Scientist: What is the target, and where does the binder sit on it?

Colleague: The target is MraZ, a bacterial transcriptional regulator. The binder, a nanobody, sits on a patch formed by several helices, neighbouring loops and the end of a strand. None of these binders has been made or assayed, so every structure and every effect on binding is a prediction.

Scientist: Here is the target sequence: MFFFGEFNYKLDEKGRIPVPPRFRIPLKDGFFLTPGPDNCINAYSIREWQTLSEKINSAVSSPSKLRKLKRAVFGQAFPAAIDGQGRVSLPESLRLHAGIAAEAVVVGVSDHLEIWAKETWDIEKADDQEQAWQILEGLENR

And here is the starting nanobody: QVQLVETGGGLVQPGGSLRLSCTASGFTFSLYLMTWYRQAPGKQRELVAVINGINGRTNYTDSVRGRFTISRDNTKNMVYLQMNSLKPEDTAVYYCNVPADNSWGQGTQVTVSS

Computed backbone of the complex, before any changes:
Amino acid sequence: MFFFGEFNYKLDEKGRIPVPPRFRIPLKDGFFLTPGPDNCINAYSIREWQTLSEKINSAVSSPSKLRKLKRAVFGQAFPAAIDGQGRVSLPESLRLHAGIAAEAVVVGVSDHLEIWAKETWDIEKADDQEQAWQILEGLENR
Amino acid sequence: QVQLVETGGGLVQPGGSLRLSCTASGFTFSLYLMTWYRQAPGKQRELVAVINGINGRTNYTDSVRGRFTISRDNTKNMVYLQMNSLKPEDTAVYYCNVPADNSWGQGTQVTVSS
Repeated sequence: MFFFGEFNYKLDEKGRIPVPPRFRIPLKDGFFLTPGPDNCINAYSIREWQTLSEKINSAVSSPSKLRKLKRAVFGQAFPAAIDGQGRVSLPESLRLHAGIAAEAVVVGVSDHLEIWAKETWDIEKADDQEQAWQILEGLENR
Repeated sequence: QVQLVETGGGLVQPGGSLRLSCTASGFTFSLYLMTWYRQAPGKQRELVAVINGINGRTNYTDSVRGRFTISRDNTKNMVYLQMNSLKPEDTAVYYCNVPADNSWGQGTQVTVSS
């Protein structure tokens, strides 16, 4: 599945947000939430979760570094499911990590979704727009 | 139960520096994303800087990027905002904030004027 777009939602009293309707079928059988390397929650379909696991296992040569990375990514992960109202519950620890209280933004970034606090996303988006084309230009000059 | 106390505000000339401190208590500090906000007279509060508890990642609003540095000391439950090259438009009450808990400090006044 290719995830894309930006969707603004309010959390309910139970800490739930809607899953964007276009992503409910791809995620219907469950997915995983983890505290990514950024100020957000990462959400992976089962397929992308397996791909991430394979990538981590093949990319890190140090056994000690590999164990640390696995603990950070998989050990802090939560299984998630879409409820009967099309919503997902965001675990408290992940909300603390991402700074999410009342408003969240769901962002599709190709192989996963990211869930941001609204104001944190606004400053990240501005910074990303400033740097993205420099990064792309650097890849073209390799 | 979350308590946040800001200190370090004051009057400074343009181009000067100040260091704000925020003491946090009543929660497991190292797990929380922490922020600084500011509110100038007659304006809405705006996010200034953010620092992650777990991975230490920082970000800043464009108007302060390169001049302000947010940092934290998890052993002292402290968040800092180092403010360099201050401008009159930085004049505001600065607040330490725990966004996930919607908890705010009382604020500390920063005034930049000649």

How do they meet?

Colleague: I number each chain sequentially, without an antibody numbering scheme. The binder's CDR1 and CDR3 rest on the target's stretch from Leu96 to Gly99. CDR2 reaches the target's His97 and its loop from Gly36 to Asn39, while framework residues meet the helix bearing Glu119, Ile123 and Asp127. This design is our first reference, and any variant that outperforms the reference replaces it.

Scientist: The first trial is Arg57→Thr, in the binder's CDR2. What happens?

Colleague: The modelled interaction gets stronger, and this becomes the reference. Arg57 lies against the target's Asp38 and forms a salt bridge with it. Thr57 gives that up, but hydrogen-bonds to the backbone of the target's Pro37, and its own backbone bonds to Asn39. Nearby, the binder's Ile54 gains contact with the target's Pro35, and its Asn52 trades a bond to the His97 backbone for packing against that residue. A short polar side chain may let CDR2 settle closer than a long, flexible one does.

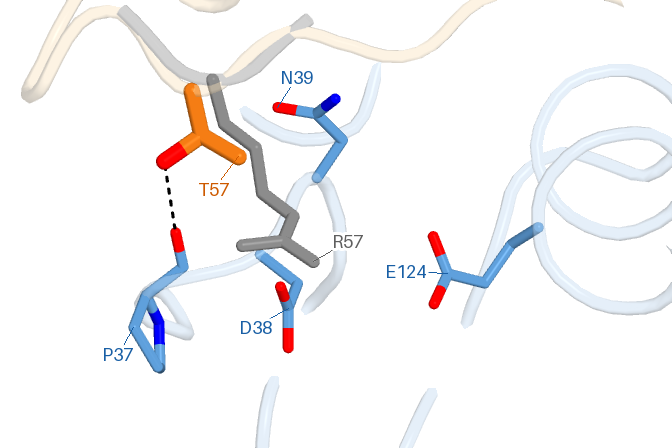
Arg57→Thr beside the target's Pro37, Asp38 and Asn39, with the old side chain gray, the new one orange and target residues blue. Each close-up shows one of several predicted models, with close polar atoms joined by dashes; some don't hold up in repeat predictions, and the text doesn't count them.

Scientist: With Thr57 in place, what about Ala100→Gln in CDR3?

Colleague: It underperforms badly in silico. Ala100 nestles against the target's Leu96 and Gly99, whereas the glutamine variant has no reliable binding position. I infer that a methyl group fits here and a longer, polar side chain does not.

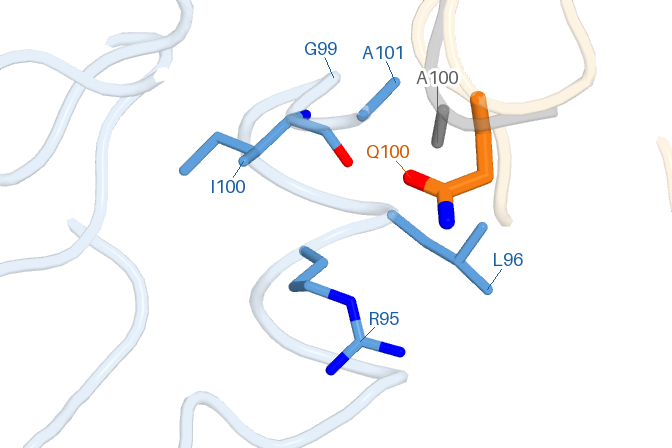
Ala100→Gln with the target's Arg95, Leu96, Gly99 and Ile100.

Scientist: And its neighbour in CDR3, Pro99→Arg?

Colleague: That is predicted to destabilize the complex greatly. The binder's Pro99 rests on the target's Gly99, and with arginine the nanobody cannot be placed with confidence. Proline restricts the backbone, so replacing it may loosen this short loop as well as remove a compact contact.

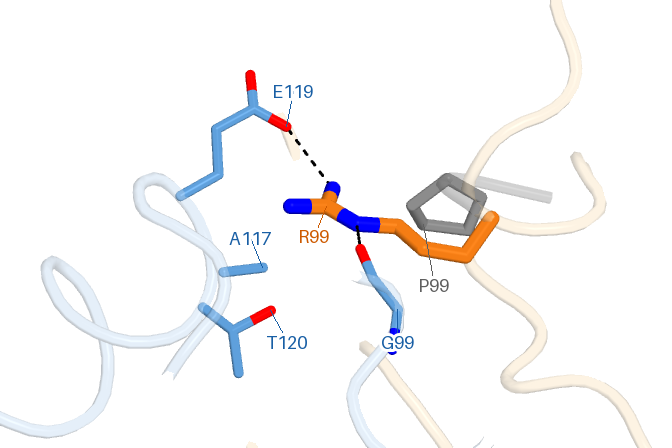
Pro99→Arg near the target's Gly99, Glu119 and Thr120.

Scientist: How does Tyr32→Asp fare in CDR1?

Colleague: The modelled interaction gets much weaker. Tyr32 leans on the target's Leu96, and no dependable arrangement emerges with aspartate. A small, charged group is probably a poor replacement for an aromatic ring beside leucine.

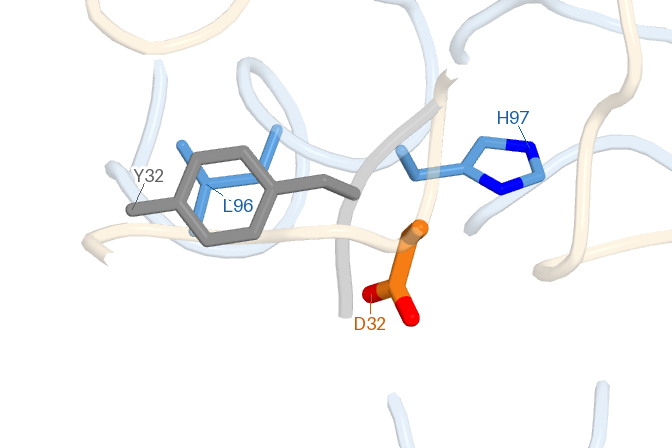
Tyr32→Asp laid onto the earlier design's pose, with the target's Leu96 and His97.

Scientist: What does Asn52→Arg do in CDR2?

Colleague: It underperforms in silico by a wide margin. Asn52 hydrogen-bonds to the target's Asn39 and lies against His97, linking two parts of the site. The arginine variant's placement is uncertain. Arginine can donate hydrogen bonds too, but it is likely too long to reproduce that geometry.

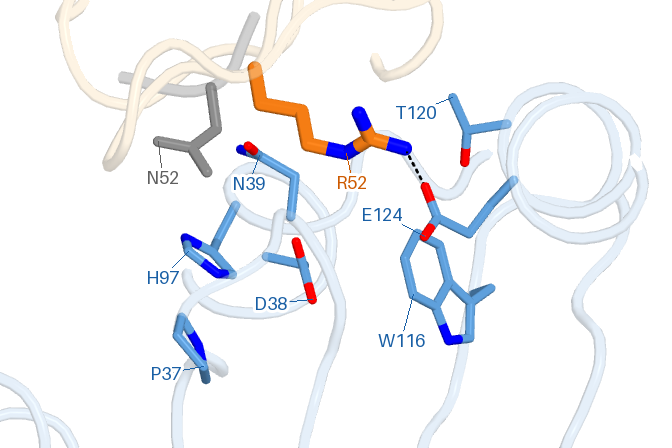
Asn52→Arg among the target's Pro37, Asp38, Asn39 and His97.

Scientist: What about Leu31→Trp, in CDR1?

Colleague: A large destabilization of the complex is predicted. In the reference, Leu31 makes a hydrophobic contact with the target's Leu96, while tryptophan leaves no convincing binding mode. Both side chains are hydrophobic, so the difficulty may be the size and rigid shape of the indole.

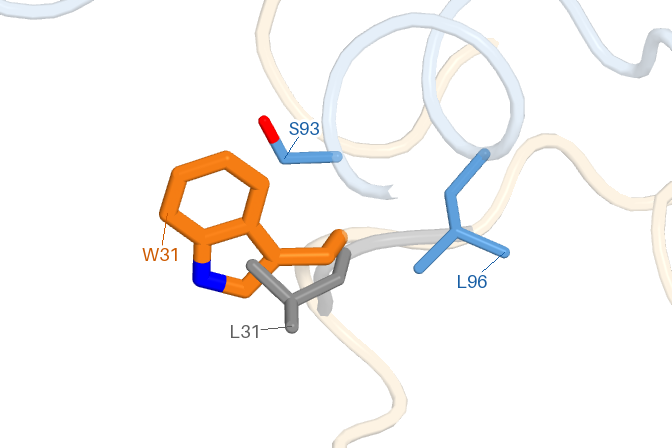
Leu31→Trp next to the target's Ser93 and Leu96.

Scientist: And Leu33→Phe, in the same loop?

Colleague: The modelled interaction weakens sharply. Leu33 fits against the target's Asn39, His97, Ala98 and Gly99, and its backbone hydrogen-bonds to the backbone of Leu96. With phenylalanine the binding position becomes doubtful. Such an enclosed spot may suit a branched side chain and lack room for a flat ring.

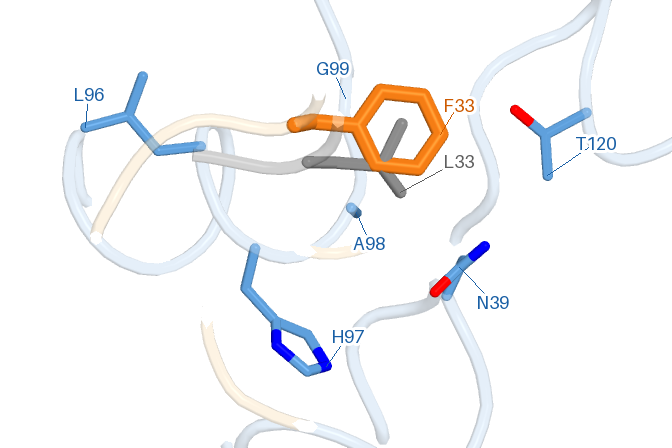
Leu33→Phe with the target's Asn39, Leu96, His97, Ala98 and Gly99.

Scientist: Back at position 32, how does Tyr32→Trp compare?

Colleague: It heavily underperforms the reference in silico. Tyrosine's contact with the target's Leu96 gives way to a complex that cannot be modelled reliably. Being aromatic is evidently not enough. Taken with the aspartate result, this suggests that tyrosine's particular size and shape matter.

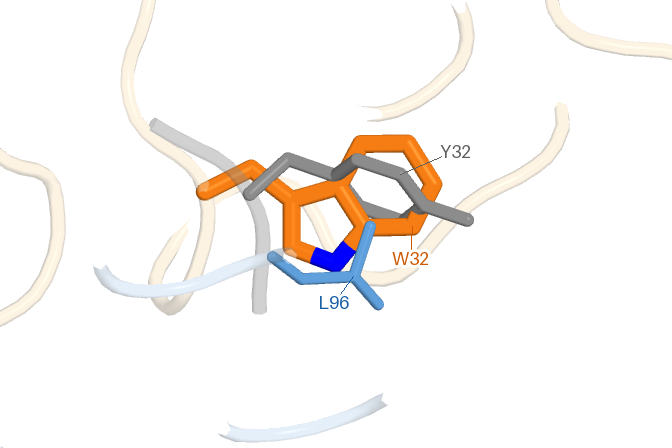
Tyr32→Trp beside the target's Leu96.

Scientist: What happens with Pro99→Lys in CDR3?

Colleague: This substitution is predicted to destabilize the complex severely. Where proline sits on the target's Gly99, lysine yields no trustworthy fit. Like arginine, it is long, flexible and positively charged, so I can't separate the loss of the ring from the addition of length or charge.

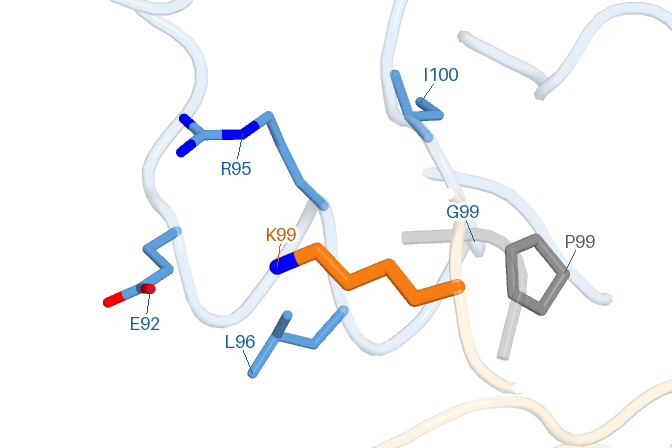
Pro99→Lys laid onto the earlier design's pose, with the target's Arg95, Leu96, Gly99 and Ile100.

Scientist: How about Asn55→Phe, in CDR2?

Colleague: It outperforms the reference in silico, so Phe55 is carried forward with Thr57. Asn55 hydrogen-bonds to the backbone of the target's Pro37. Phenylalanine loses that bond but spreads across the target's Pro35, Gly36, Pro37, Ala72 and His97. Proline and histidine rings make good partners for an aromatic side chain, and covering this largely nonpolar surface seems to be worth more than the polar contact.

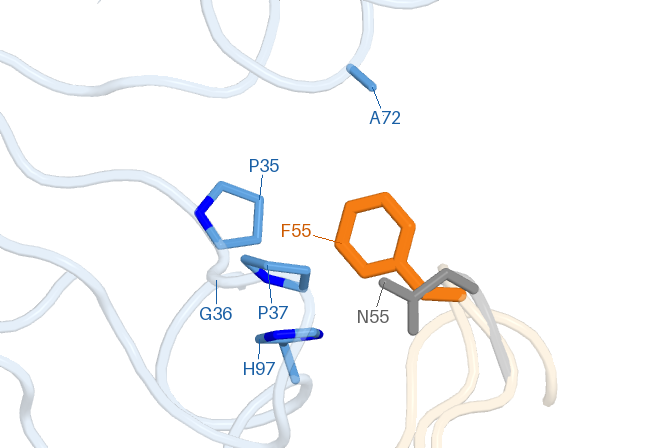
Asn55→Phe with the target's Pro35, Gly36, Pro37, Ala72 and His97.

Scientist: What does Pro99→Arg do on this new reference?

Colleague: The modelled interaction gets weaker, though less drastically than before. This time the contacts can be read. Arg99 keeps proline's contact with the target's Gly99, adds a hydrogen bond to its backbone and forms a salt bridge with Glu119. However, the binder's Leu33 loses its packing against the target's His97, and its Ala100 loses Gly99. The new polar contacts apparently fail to repay the disturbed fit around them.

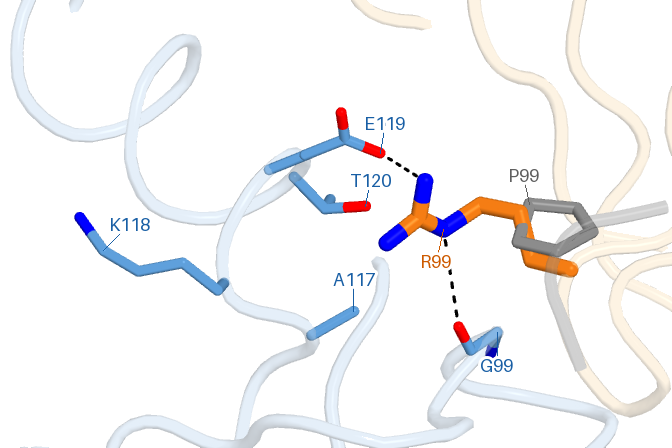
Pro99→Arg in the Phe55 design, near the target's Gly99, Glu119 and Thr120.

Scientist: And Thr57→Val in CDR2?

Colleague: Valine is predicted to destabilize the complex. Thr57 hydrogen-bonds to the backbone of the target's Pro37, while Val57 only grazes Pro37, Asp38 and Asn39. The two side chains are nearly the same shape, with a methyl in place of the hydroxyl, which points to the hydrogen bond as threonine's contribution.

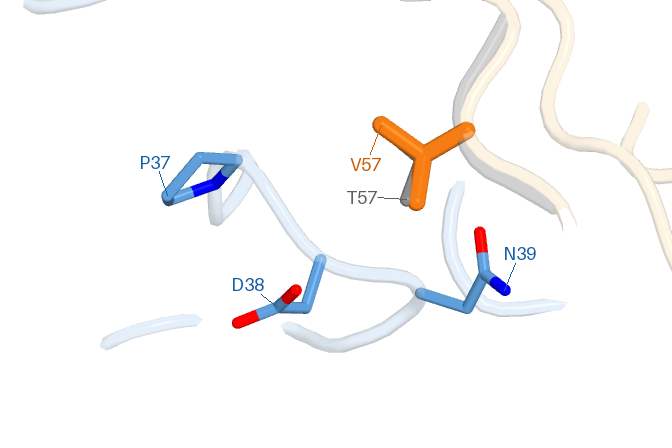
Thr57→Val beside the target's Pro37, Asp38 and Asn39.

Scientist: What comes of Leu33→Arg in CDR1?

Colleague: The modelled interaction becomes far weaker. Leucine's snug seat against the target's Asn39 and His97 to Gly99 is replaced by no well-defined binding mode. Burying a charge there could be costly, but uncharged phenylalanine also fares poorly, so a tight limit on size and shape is the simpler inference.

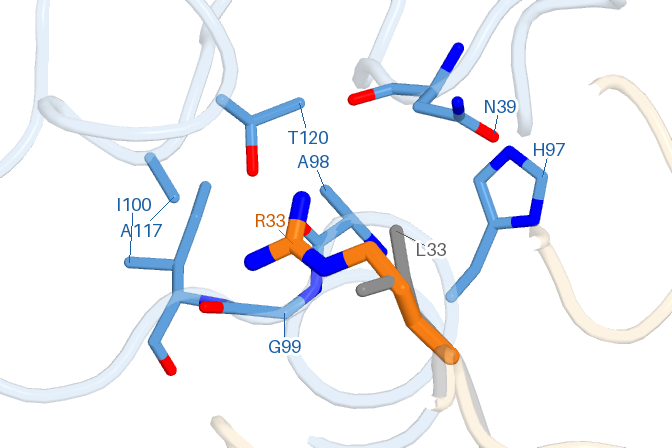
Leu33→Arg laid onto the earlier design's pose, with the target's Asn39, His97, Ala98 and Gly99.

Scientist: What about Gly53→Ser, in CDR2?

Colleague: It is predicted to stabilize the complex, and it joins the reference. Neither glycine nor serine touches the target consistently, so the contacts don't explain the gain. Serine is less flexible and might steady the loop between the binder's Asn52 and Ile54, but that is conjecture.

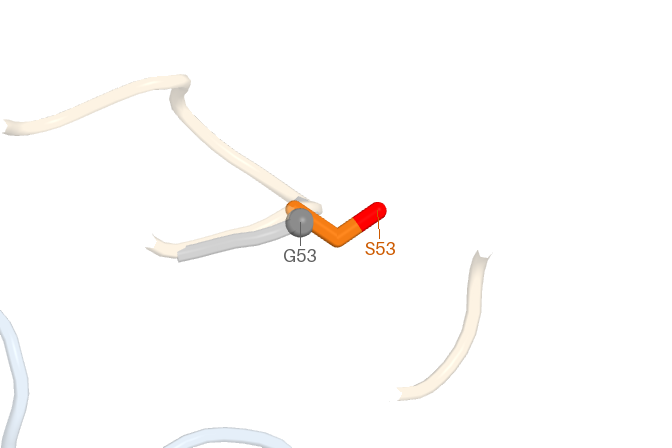
Gly53→Ser, with no target residue near enough to be drawn.

Scientist: And Asn59→Leu, further along CDR2?

Colleague: The modelled interaction is essentially unchanged, so the reference keeps asparagine. Asn59 rests on the target's Ile123 and hydrogen-bonds to Glu124. Leucine loses the bond but lies against Thr120, Ile123 and Glu124, and the binder's Arg65 gains a salt bridge with the target's Glu130. The gains and the loss appear to cancel.

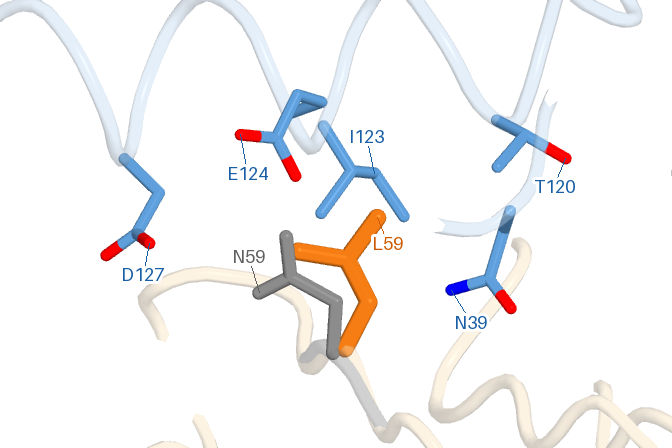
Asn59→Leu with the target's Thr120, Ile123, Glu124 and Asp127.

Scientist: Which design comes out best overall?

Colleague: The one combining Arg57→Thr, Asn55→Phe and Gly53→Ser, all in CDR2. It far outperforms the starting nanobody in silico, and its interface is predicted with confidence.

Its sequence is: QVQLVETGGGLVQPGGSLRLSCTASGFTFSLYLMTWYRQAPGKQRELVAVINSIFGTTNYTDSVRGRFTISRDNTKNMVYLQMNSLKPEDTAVYYCNVPADNSWGQGTQVTVSS

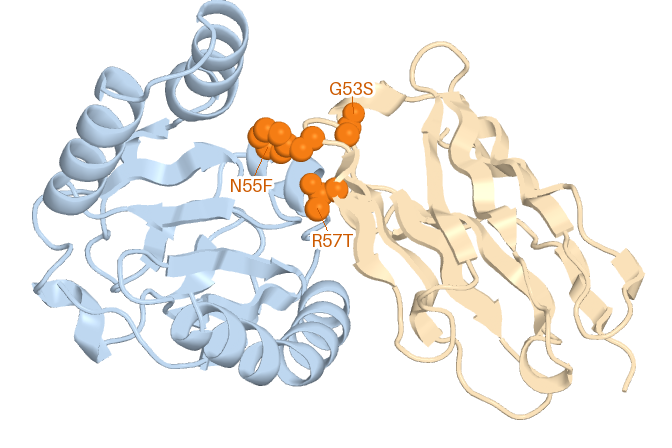
The whole final complex, with the target pale blue, the binder pale orange and the side chains that differ from the start as orange spheres.

Scientist: So what does this target want from a binder?

Colleague: Around the target's Leu96 to Gly99, the predictions favor a close, mostly hydrophobic fit from the binder's Leu31, Tyr32, Leu33, Pro99 and Ala100. In CDR2, they favor an aromatic ring at position 55 over the target's Pro35 to Pro37, flanked by short hydrogen-bonding side chains, Asn52 and Thr57. Serine is preferred to glycine at 53, and position 59 accepts asparagine or leucine.

The framework completes the modelled interface. The binder's Tyr37 bonds to the target's Glu119, Leu47 lies against Glu119 and Ile123, and Arg65 pairs with Asp127, while its Asp62 sits near the like-charged Glu130. No trial varies these, so their importance is open.

The predictions argue against extra bulk or charge in CDR1 and CDR3, arginine at 52, and losing the hydroxyl at 57. Here they favor a well-fitting side chain over a long one, even when the long one offers a salt bridge.